Tuning a nanobody against a bacterial AraC-like DNA-binding protein

A helical phenylalanine, with a leucine on one side and an aspartate on the other, is the landmark of this site on the target, an AraC-like DNA-binding protein from bacteria. The binder is a nanobody (VHH) that reaches the site with all three CDR loops. Every structure and outcome here is a computed prediction, untested by experiment.

Target sequence: MLKSPYEIDCIHYAREYLTKNIHTPPSLAELAKIAGINEFKLKNGFKELFDTTVFGYLSEVKLTEAKEQLLSGLAIKVISENMGYSSVQHFSTAFSKKFGISPGKVKMN

Starting nanobody: QVQLVESGGGLVQAGGSLRLSCAASGFTSNLYYNAWYRQAPGKEREWVAAINYKSTFIKYADSVKGRFTISRDNAKNTVYLQMNSLKPEDTAVYYCYVVSYRPYWGQGTQVTVSA

Backbone model:
Amino acid sequence: MLKSPYEIDCIHYAREYLTKNIHTPPSLAELAKIAGINEFKLKNGFKELFDTTVFGYLSEVKLTEAKEQLLSGLAIKVISENMGYSSVQHFSTAFSKKFGISPGKVKMN
Amino acid sequence: QVQLVESGGGLVQAGGSLRLSCAASGFTSNLYYNAWYRQAPGKEREWVAAINYKSTFIKYADSVKGRFTISRDNAKNTVYLQMNSLKPEDTAVYYCYVVSYRPYWGQGTQVTVSA
Repeated sequence: MLKSPYEIDCIHYAREYLTKNIHTPPSLAELAKIAGINEFKLKNGFKELFDTTVFGYLSEVKLTEAKEQLLSGLAIKVISENMGYSSVQHFSTAFSKKFGISPGKVKMN
Repeated sequence: QVQLVESGGGLVQAGGSLRLSCAASGFTSNLYYNAWYRQAPGKEREWVAAINYKSTFIKYADSVKGRFTISRDNAKNTVYLQMNSLKPEDTAVYYCYVVSYRPYWGQGTQVTVSA
């Protein structure tokens, strides 16, 4: 449970740092250090404040950014690699689950 | 297109009440967190109140505790700020703030409390 305005500010800072570093995301331990709180408070505070996990939030940011890059014409393989997916297949599965259409169909539009 | 539309501002006498609304539209991502901020002329923008999506986290600035109530209607994607016992020092532009996959700010609504 977040107990102070300082701890709440640390969680917001952590969130902001994630959105600015989606291509080279920190580990949970690194993020906690950057934000100025321990891992336990980071994990629980993120859930308390945003009702999602650090990883869940990062995944949403990555996939939303990926959609913008597809619309701008960037190649699916490049996007998958930049977002840190192990394969184009894994990227495509996650993308389709979130948006209801495949990356290939977004690109054709 | 994501849009945040604040409403409910206006002129009110001290001791009166206003209810601000922030209607969110065009979101395809989760709405994780909402807050109200305010900025009086010549002052820095300050946080007023916050609520997360499930209403399990609710916090107020000390200056408004007991007078202001934040709430939400998730069926309408709308967050409210009920402001009671208003004081001249509550005069400010009130801004809606939403964290989705990234932060979004409303354009603000003026609240003026006359003596």

Numbering runs sequentially along each chain and follows no antibody scheme. Edits are always in the binder, and each mutant is compared with the working design, meaning the best one so far.

1. K54H and Y101H come together. Lys54 in CDR2 forms a salt bridge with target Asp51, while Tyr101 in CDR3 lies against target Val61 and Thr64 and has a backbone hydrogen bond to Tyr57. In this mutant, the predicted interaction is greatly strengthened. His54 hydrogen bonds to Asp51 through both backbone and side chain, and His101 keeps the tyrosine's contacts. Binder Thr28 gains a backbone bond to target Lys98, while binder Asn30 and Tyr32 lose bonds to target Glu60. Neither edit can be credited alone, and both enter the working design.

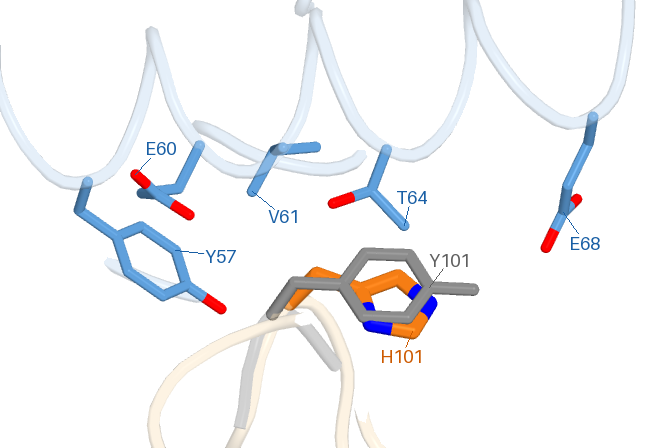
Y101H, with the old side chain in gray, the new one in orange, and target Tyr57, Glu60, Val61, Thr64 and Glu68 in blue. The close-ups each come from a single predicted structure, whose polar contacts are dashed; the discussion ignores those that don't recur across predictions.

2. S29R is paired with F57M. Ser29 in CDR1 hydrogen bonds to target Glu60, Thr64 and Lys98, and Phe57 in CDR2 rests on target Ile8, Glu48 and Leu49. From what the model says, the pair likely diminishes binding sharply. No reliable complex emerges. Arginine may be too bulky for the serine's place, or methionine may pack less well than a flat ring.

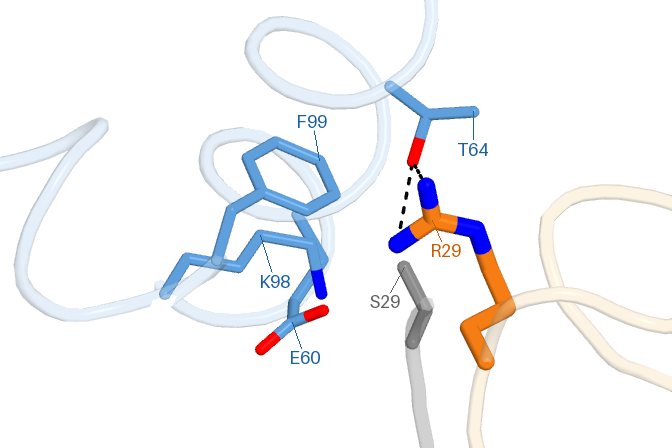
S29R beside target Glu60, Thr64, Lys98 and Phe99.

3. L31I alters a CDR1 leucine that has no consistent contact with the target. The binder's predicted hold is essentially unchanged. Ile31 finds no steady partner either, which probably explains the tolerance. Binder Asn30 and Tyr32 regain their hydrogen bonds to target Glu60 without evident benefit, and Leu31 stays.

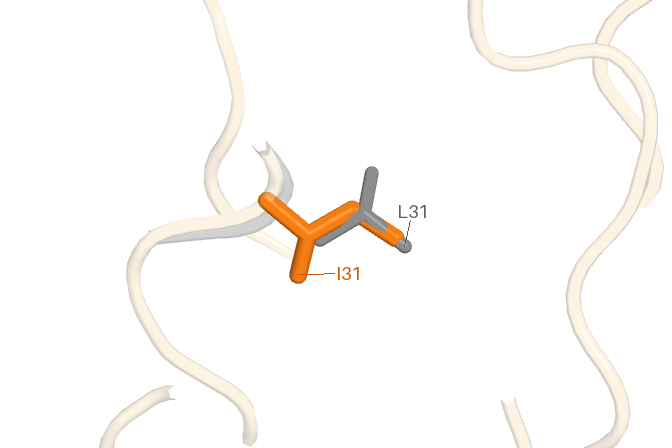
L31I, with no target residue near enough to draw.

4. F57R replaces the binder ring that covers target Ile8, Glu48 and Leu49. The prediction marks this as probably a much worse binder, and the nanobody cannot be placed with confidence. Although arginine could in principle pair with Glu48, the isoleucine and leucine make this a largely nonpolar patch, where burying a charge is probably costly.

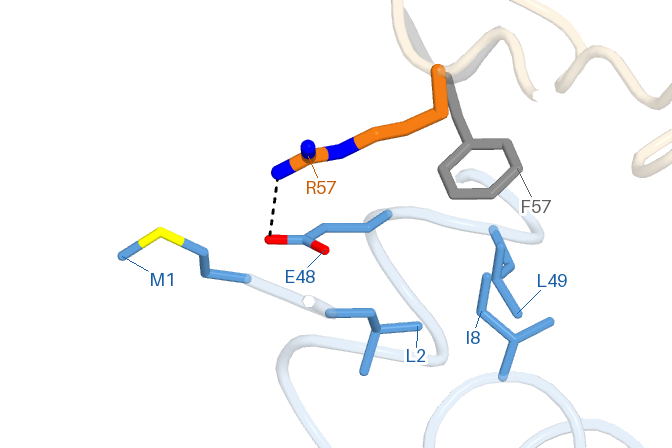
F57R among target Met1, Leu2, Ile8, Glu48 and Leu49.

5. V99D and S100K change neighbors in CDR3. Val99 sits against target Arg15 and Phe50, and Ser100 has a backbone hydrogen bond to target Tyr57. The modelled interaction is severely weakened, leaving no dependable contacts to inspect. A carboxylate pressed against Phe50 is a plausible problem even with Arg15 nearby, but the lysine may contribute too.

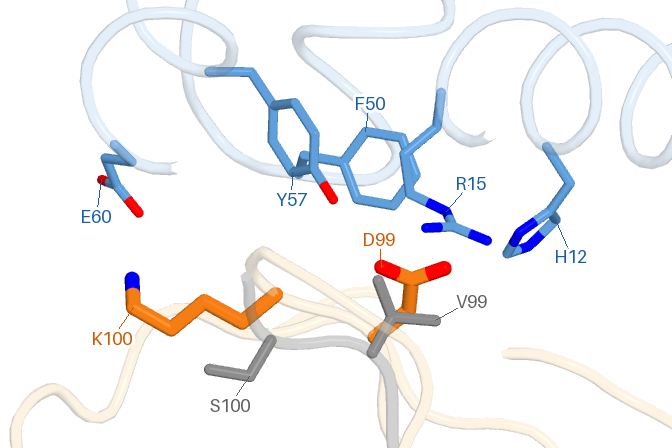
V99D and S100K near target His12, Arg15, Phe50, Tyr57 and Glu60.

6. N52D comes with V99A. Asn52 in CDR2 hydrogen bonds to target Asp51 and the backbone of Glu48, while Val99 touches target Arg15 and Phe50. According to the model, binding likely falls steeply, and the docking becomes uncertain. Aspartate cannot donate hydrogen bonds as the amide does and may repel Asp51, while alanine offers less packing surface. Either could be responsible.

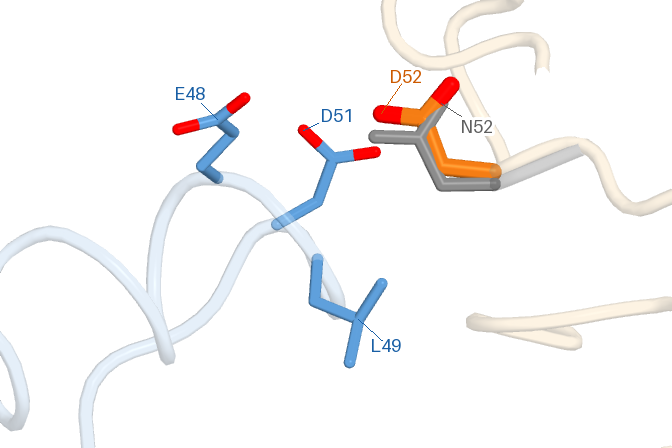
N52D, overlaid on the working design's pose, with target Glu48, Leu49 and Asp51.

7. H54Q and K59V both lie in CDR2. His54 packs against and hydrogen bonds to target Asp51, whereas Lys59 only grazes target Ile8. The binder's computed hold is weaker. Gln54 keeps the packing and backbone bond but lacks the side-chain bond, and Val59 still just brushes Ile8. Binder Asn52 and Tyr53 add contacts with Asp51, while binder Thr28 loses its bond to target Lys98. These mixed changes single out neither edit, and both are dropped.

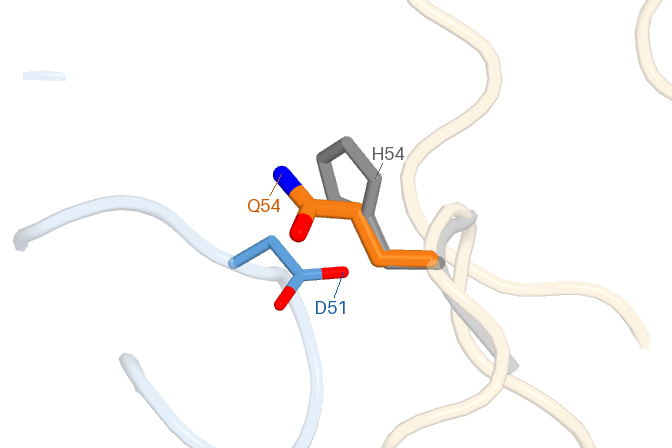
H54Q next to target Asp51.

8. Y33N changes the CDR1 tyrosine that lies across target His12, Leu49 and Phe50. By prediction, this is probably a far poorer binder, with no trustworthy bound arrangement. A short polar amide presumably cannot cover the leucine and phenylalanine as a broad aromatic ring does.

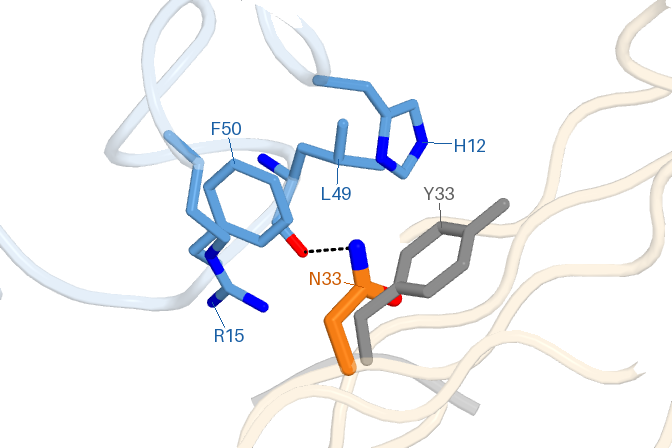
Y33N facing target His12, Arg15, Leu49 and Phe50.

9. N52S shortens the side chain that bridges target Asp51 and the Glu48 backbone. In this mutant, the predicted interaction is weakened. Ser52 makes only glancing contact with target Glu48, Leu49 and Asp51. Binder His54 also loses a hydrogen bond to Asp51, although binder Tyr53 gains a backbone bond there. Serine seems too short to span both partners, so Asn52 stays.

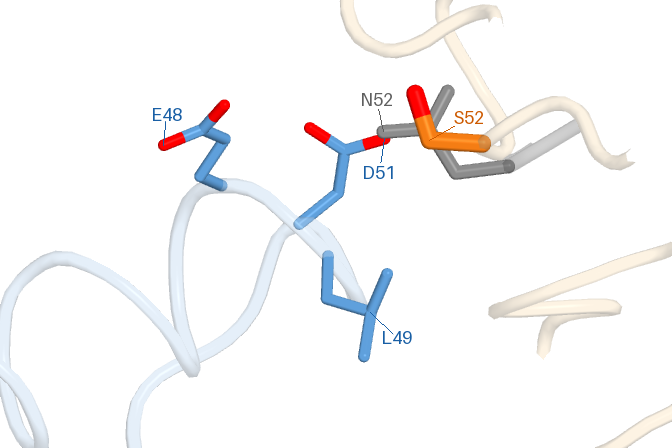
N52S alongside target Glu48, Leu49 and Asp51.

10. F57Y is combined with P103K. Phe57 contacts target Ile8, Glu48 and Leu49, and Pro103 in CDR3 just reaches target Arg15. The model suggests that the pair diminishes binding. The new tyrosine keeps Glu48 and Leu49 but loses Ile8. Binder Lys103 and Arg102 form salt bridges with target Glu16 and Glu68, respectively. However, binder Val99 comes off target Phe50, and binder Ser29 and Ser100 lose bonds to target Glu60 and Tyr57. The added charge pairs apparently do not repay those losses.

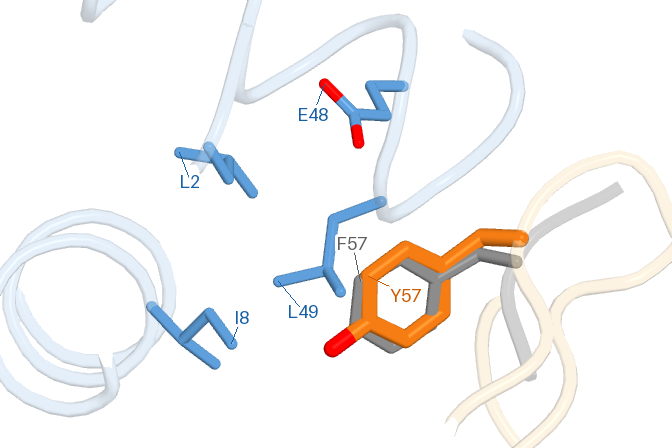
F57Y with target Leu2, Ile8, Glu48 and Leu49.

11. V99I adds a carbon to the CDR3 side chain that meets target Arg15 and Phe50. The binder's predicted hold on the target is stronger. Ile99 has the same partners, so the likely explanation is a fuller fit against the phenylalanine ring and the nonpolar stem of the arginine, with valine's branched shape retained. V99I joins the working design.

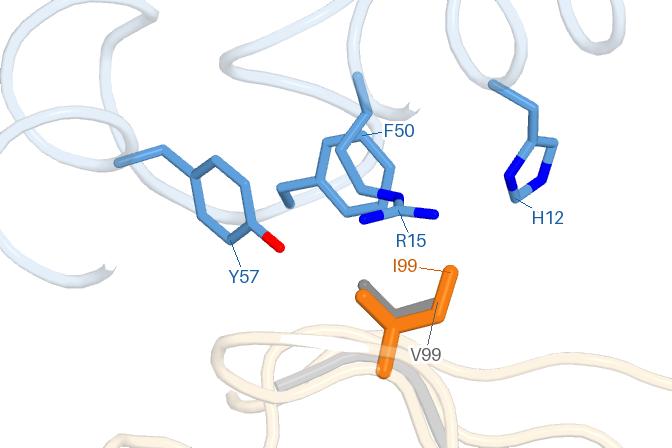
V99I amid target His12, Arg15, Phe50 and Tyr57.

12. H54R replaces a histidine that, in the current working design, touches target Asp51 through packing and a backbone hydrogen bond. The computed verdict is probably a neutral change. Arg54 still leans on Asp51 and trades the backbone bond for a salt bridge. The exchange may be roughly even because charged groups give up favorable contacts with water in order to pair. His54 is retained.

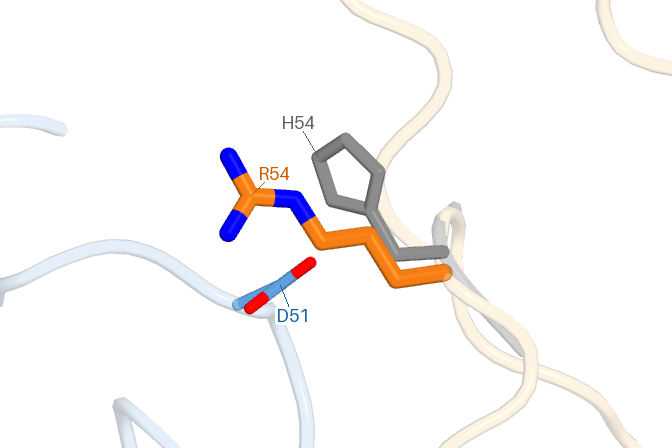
H54R beside target Asp51.

13. H54K and I99T are made together, changing the histidine at target Asp51 and the isoleucine on target Arg15 and Phe50. The predicted interaction is greatly weakened, and no convincing complex forms. Threonine puts a hydroxyl into a nonpolar contact, which makes it a reasonable suspect. Yet H54K also undoes part of the first mutant, so the blame cannot be assigned.

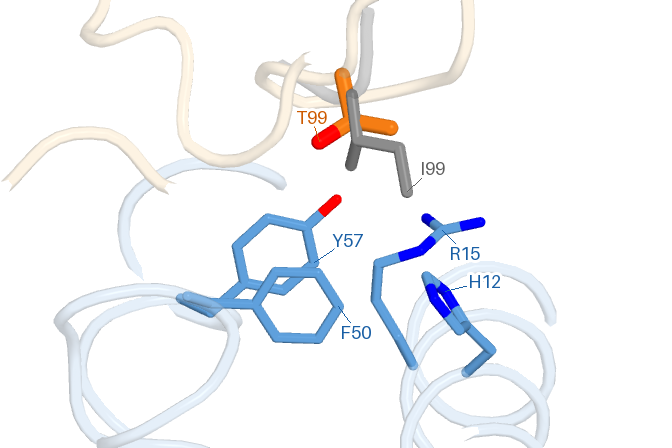
I99T, overlaid on the working design's pose, with target His12, Arg15, Phe50 and Tyr57.

14. S29K accompanies F57H. Ser29 now hydrogen bonds to target Thr64 and Lys98, and Phe57 still covers target Ile8, Glu48 and Leu49. Going by the model, these edits likely cut binding drastically. The nanobody's position is too uncertain to read contacts from. Lysine may be repelled by Lys98, and histidine may be too small and polar for the phenylalanine's patch.

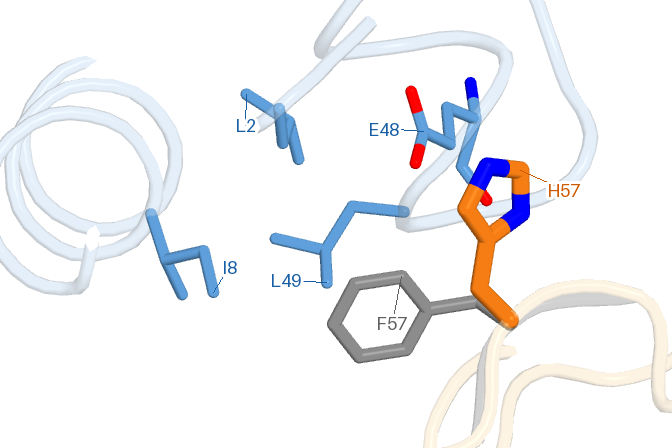
F57H, overlaid on the working design's pose, with target Leu2, Ile8, Glu48 and Leu49.

15. Y53G removes the side chain of a CDR2 residue whose link to the target is a backbone hydrogen bond with Asp51. The binder's expected hold is about the same. Gly53 has no lasting contact, and binder His54 loses its backbone bond to Asp51 as well. This suggests that neither the ring nor those bonds contribute much. The working design keeps Tyr53.

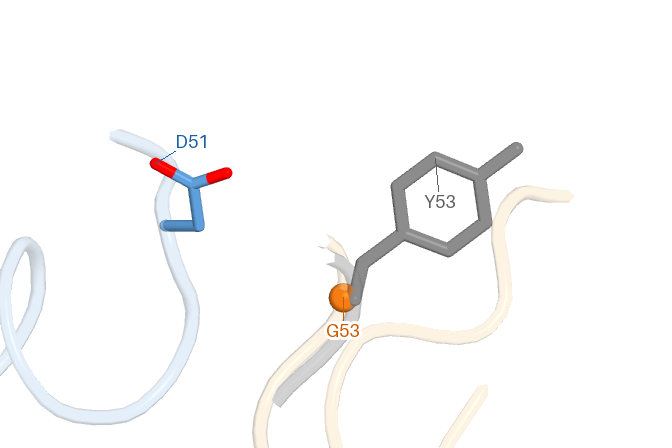
Y53G near target Asp51.

16. H101F changes the CDR3 histidine that rests on target Val61 and Thr64 and has a backbone bond to target Tyr57. The prediction reads as probably a worse binder. Phe101 makes all the same contacts, so they do not explain the drop. A smaller, more polar ring may suit this spot, but that is a guess. His101 stays.

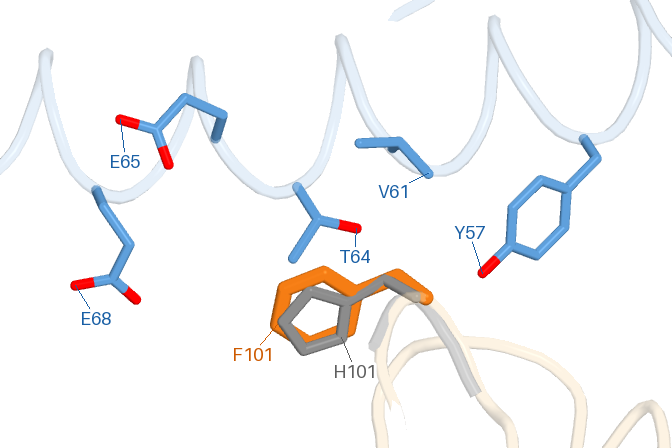
H101F among target Tyr57, Val61, Thr64, Glu65 and Glu68.

17. Y33L is joined by N52S. Tyr33 spans target His12, Leu49 and Phe50, and Asn52 bonds to target Asp51 and the Glu48 backbone. The modelled interaction is much weakened. Leu33 keeps Leu49 and Phe50 but misses His12, and Ser52 bonds only to Asp51. Elsewhere, CDR1 gains contacts with target Glu60, while binder Thr28 loses its bond to target Lys98. N52S is already unfavorable alone, and reduced coverage at position 33 plausibly adds to the cost.

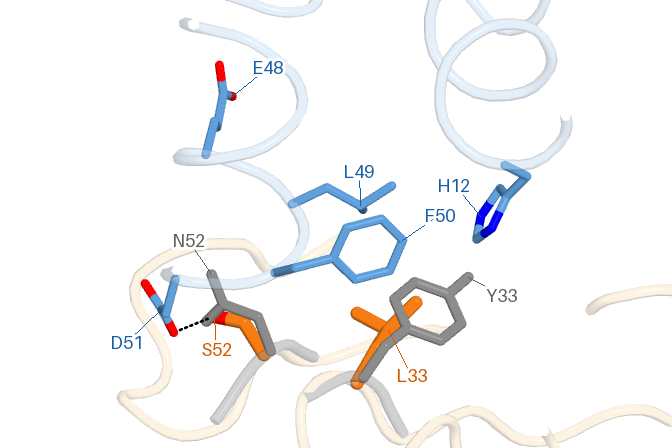
Y33L and N52S with target His12, Glu48, Leu49, Phe50 and Asp51.

18. Y32D replaces the CDR1 tyrosine nestled against target Phe50, Thr52 and Tyr57. From what the model says, it likely diminishes binding greatly, and no credible bound structure results. The probable cause is that aspartate removes the ring packing and brings a negative charge to an aromatic surface close to target Glu60.

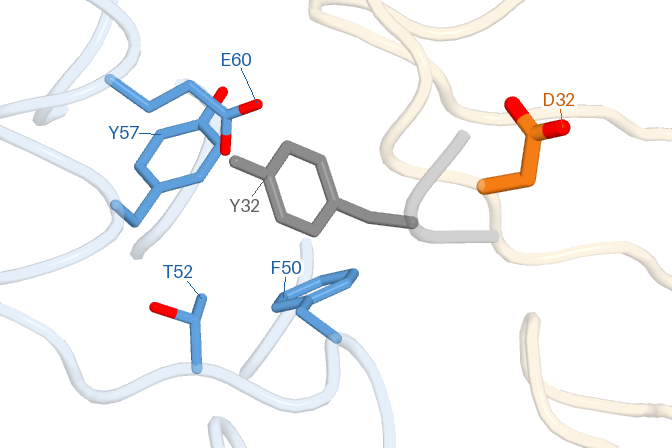
Y32D facing target Phe50, Thr52, Tyr57 and Glu60.

The best design overall is mutant 11, which carries K54H, V99I and Y101H. It is predicted to bind far better than the starting nanobody, and its interface is modelled with confidence.

Final nanobody: QVQLVESGGGLVQAGGSLRLSCAASGFTSNLYYNAWYRQAPGKEREWVAAINYHSTFIKYADSVKGRFTISRDNAKNTVYLQMNSLKPEDTAVYYCYVISHRPYWGQGTQVTVSA

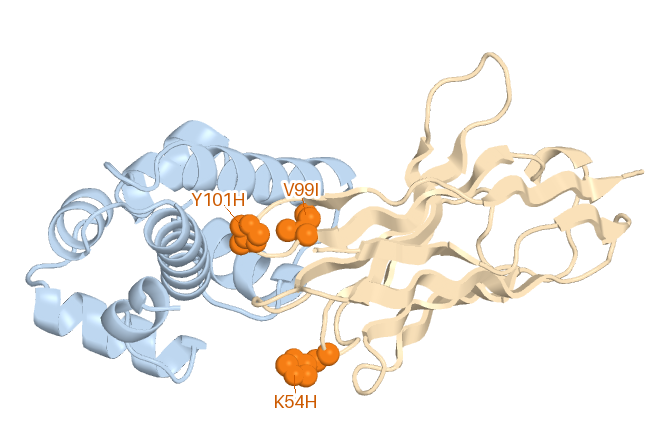
The whole final complex, with the target in pale blue, the binder in pale orange and the side chains that differ from the start as orange spheres.

For this target, the predictions favor close nonpolar coverage of its Leu49 and Phe50 and their surroundings. On the binder, that means tyrosines at 32 and 33, phenylalanine at 57, and isoleucine in preference to valine at 99. Around that core, they favor Asn52 to bridge target Asp51 and the Glu48 backbone, histidine or arginine at 54 facing Asp51, and histidine over phenylalanine at 101. A small hydrogen-bonding residue at 29 also looks sensible, though that position is only ever changed alongside another. Binder positions 31 and 53 tolerate the edits tried.

The predictions chiefly argue against putting charged or small polar side chains into the core, shortening binder Asn52, or trading core packing for outlying salt bridges.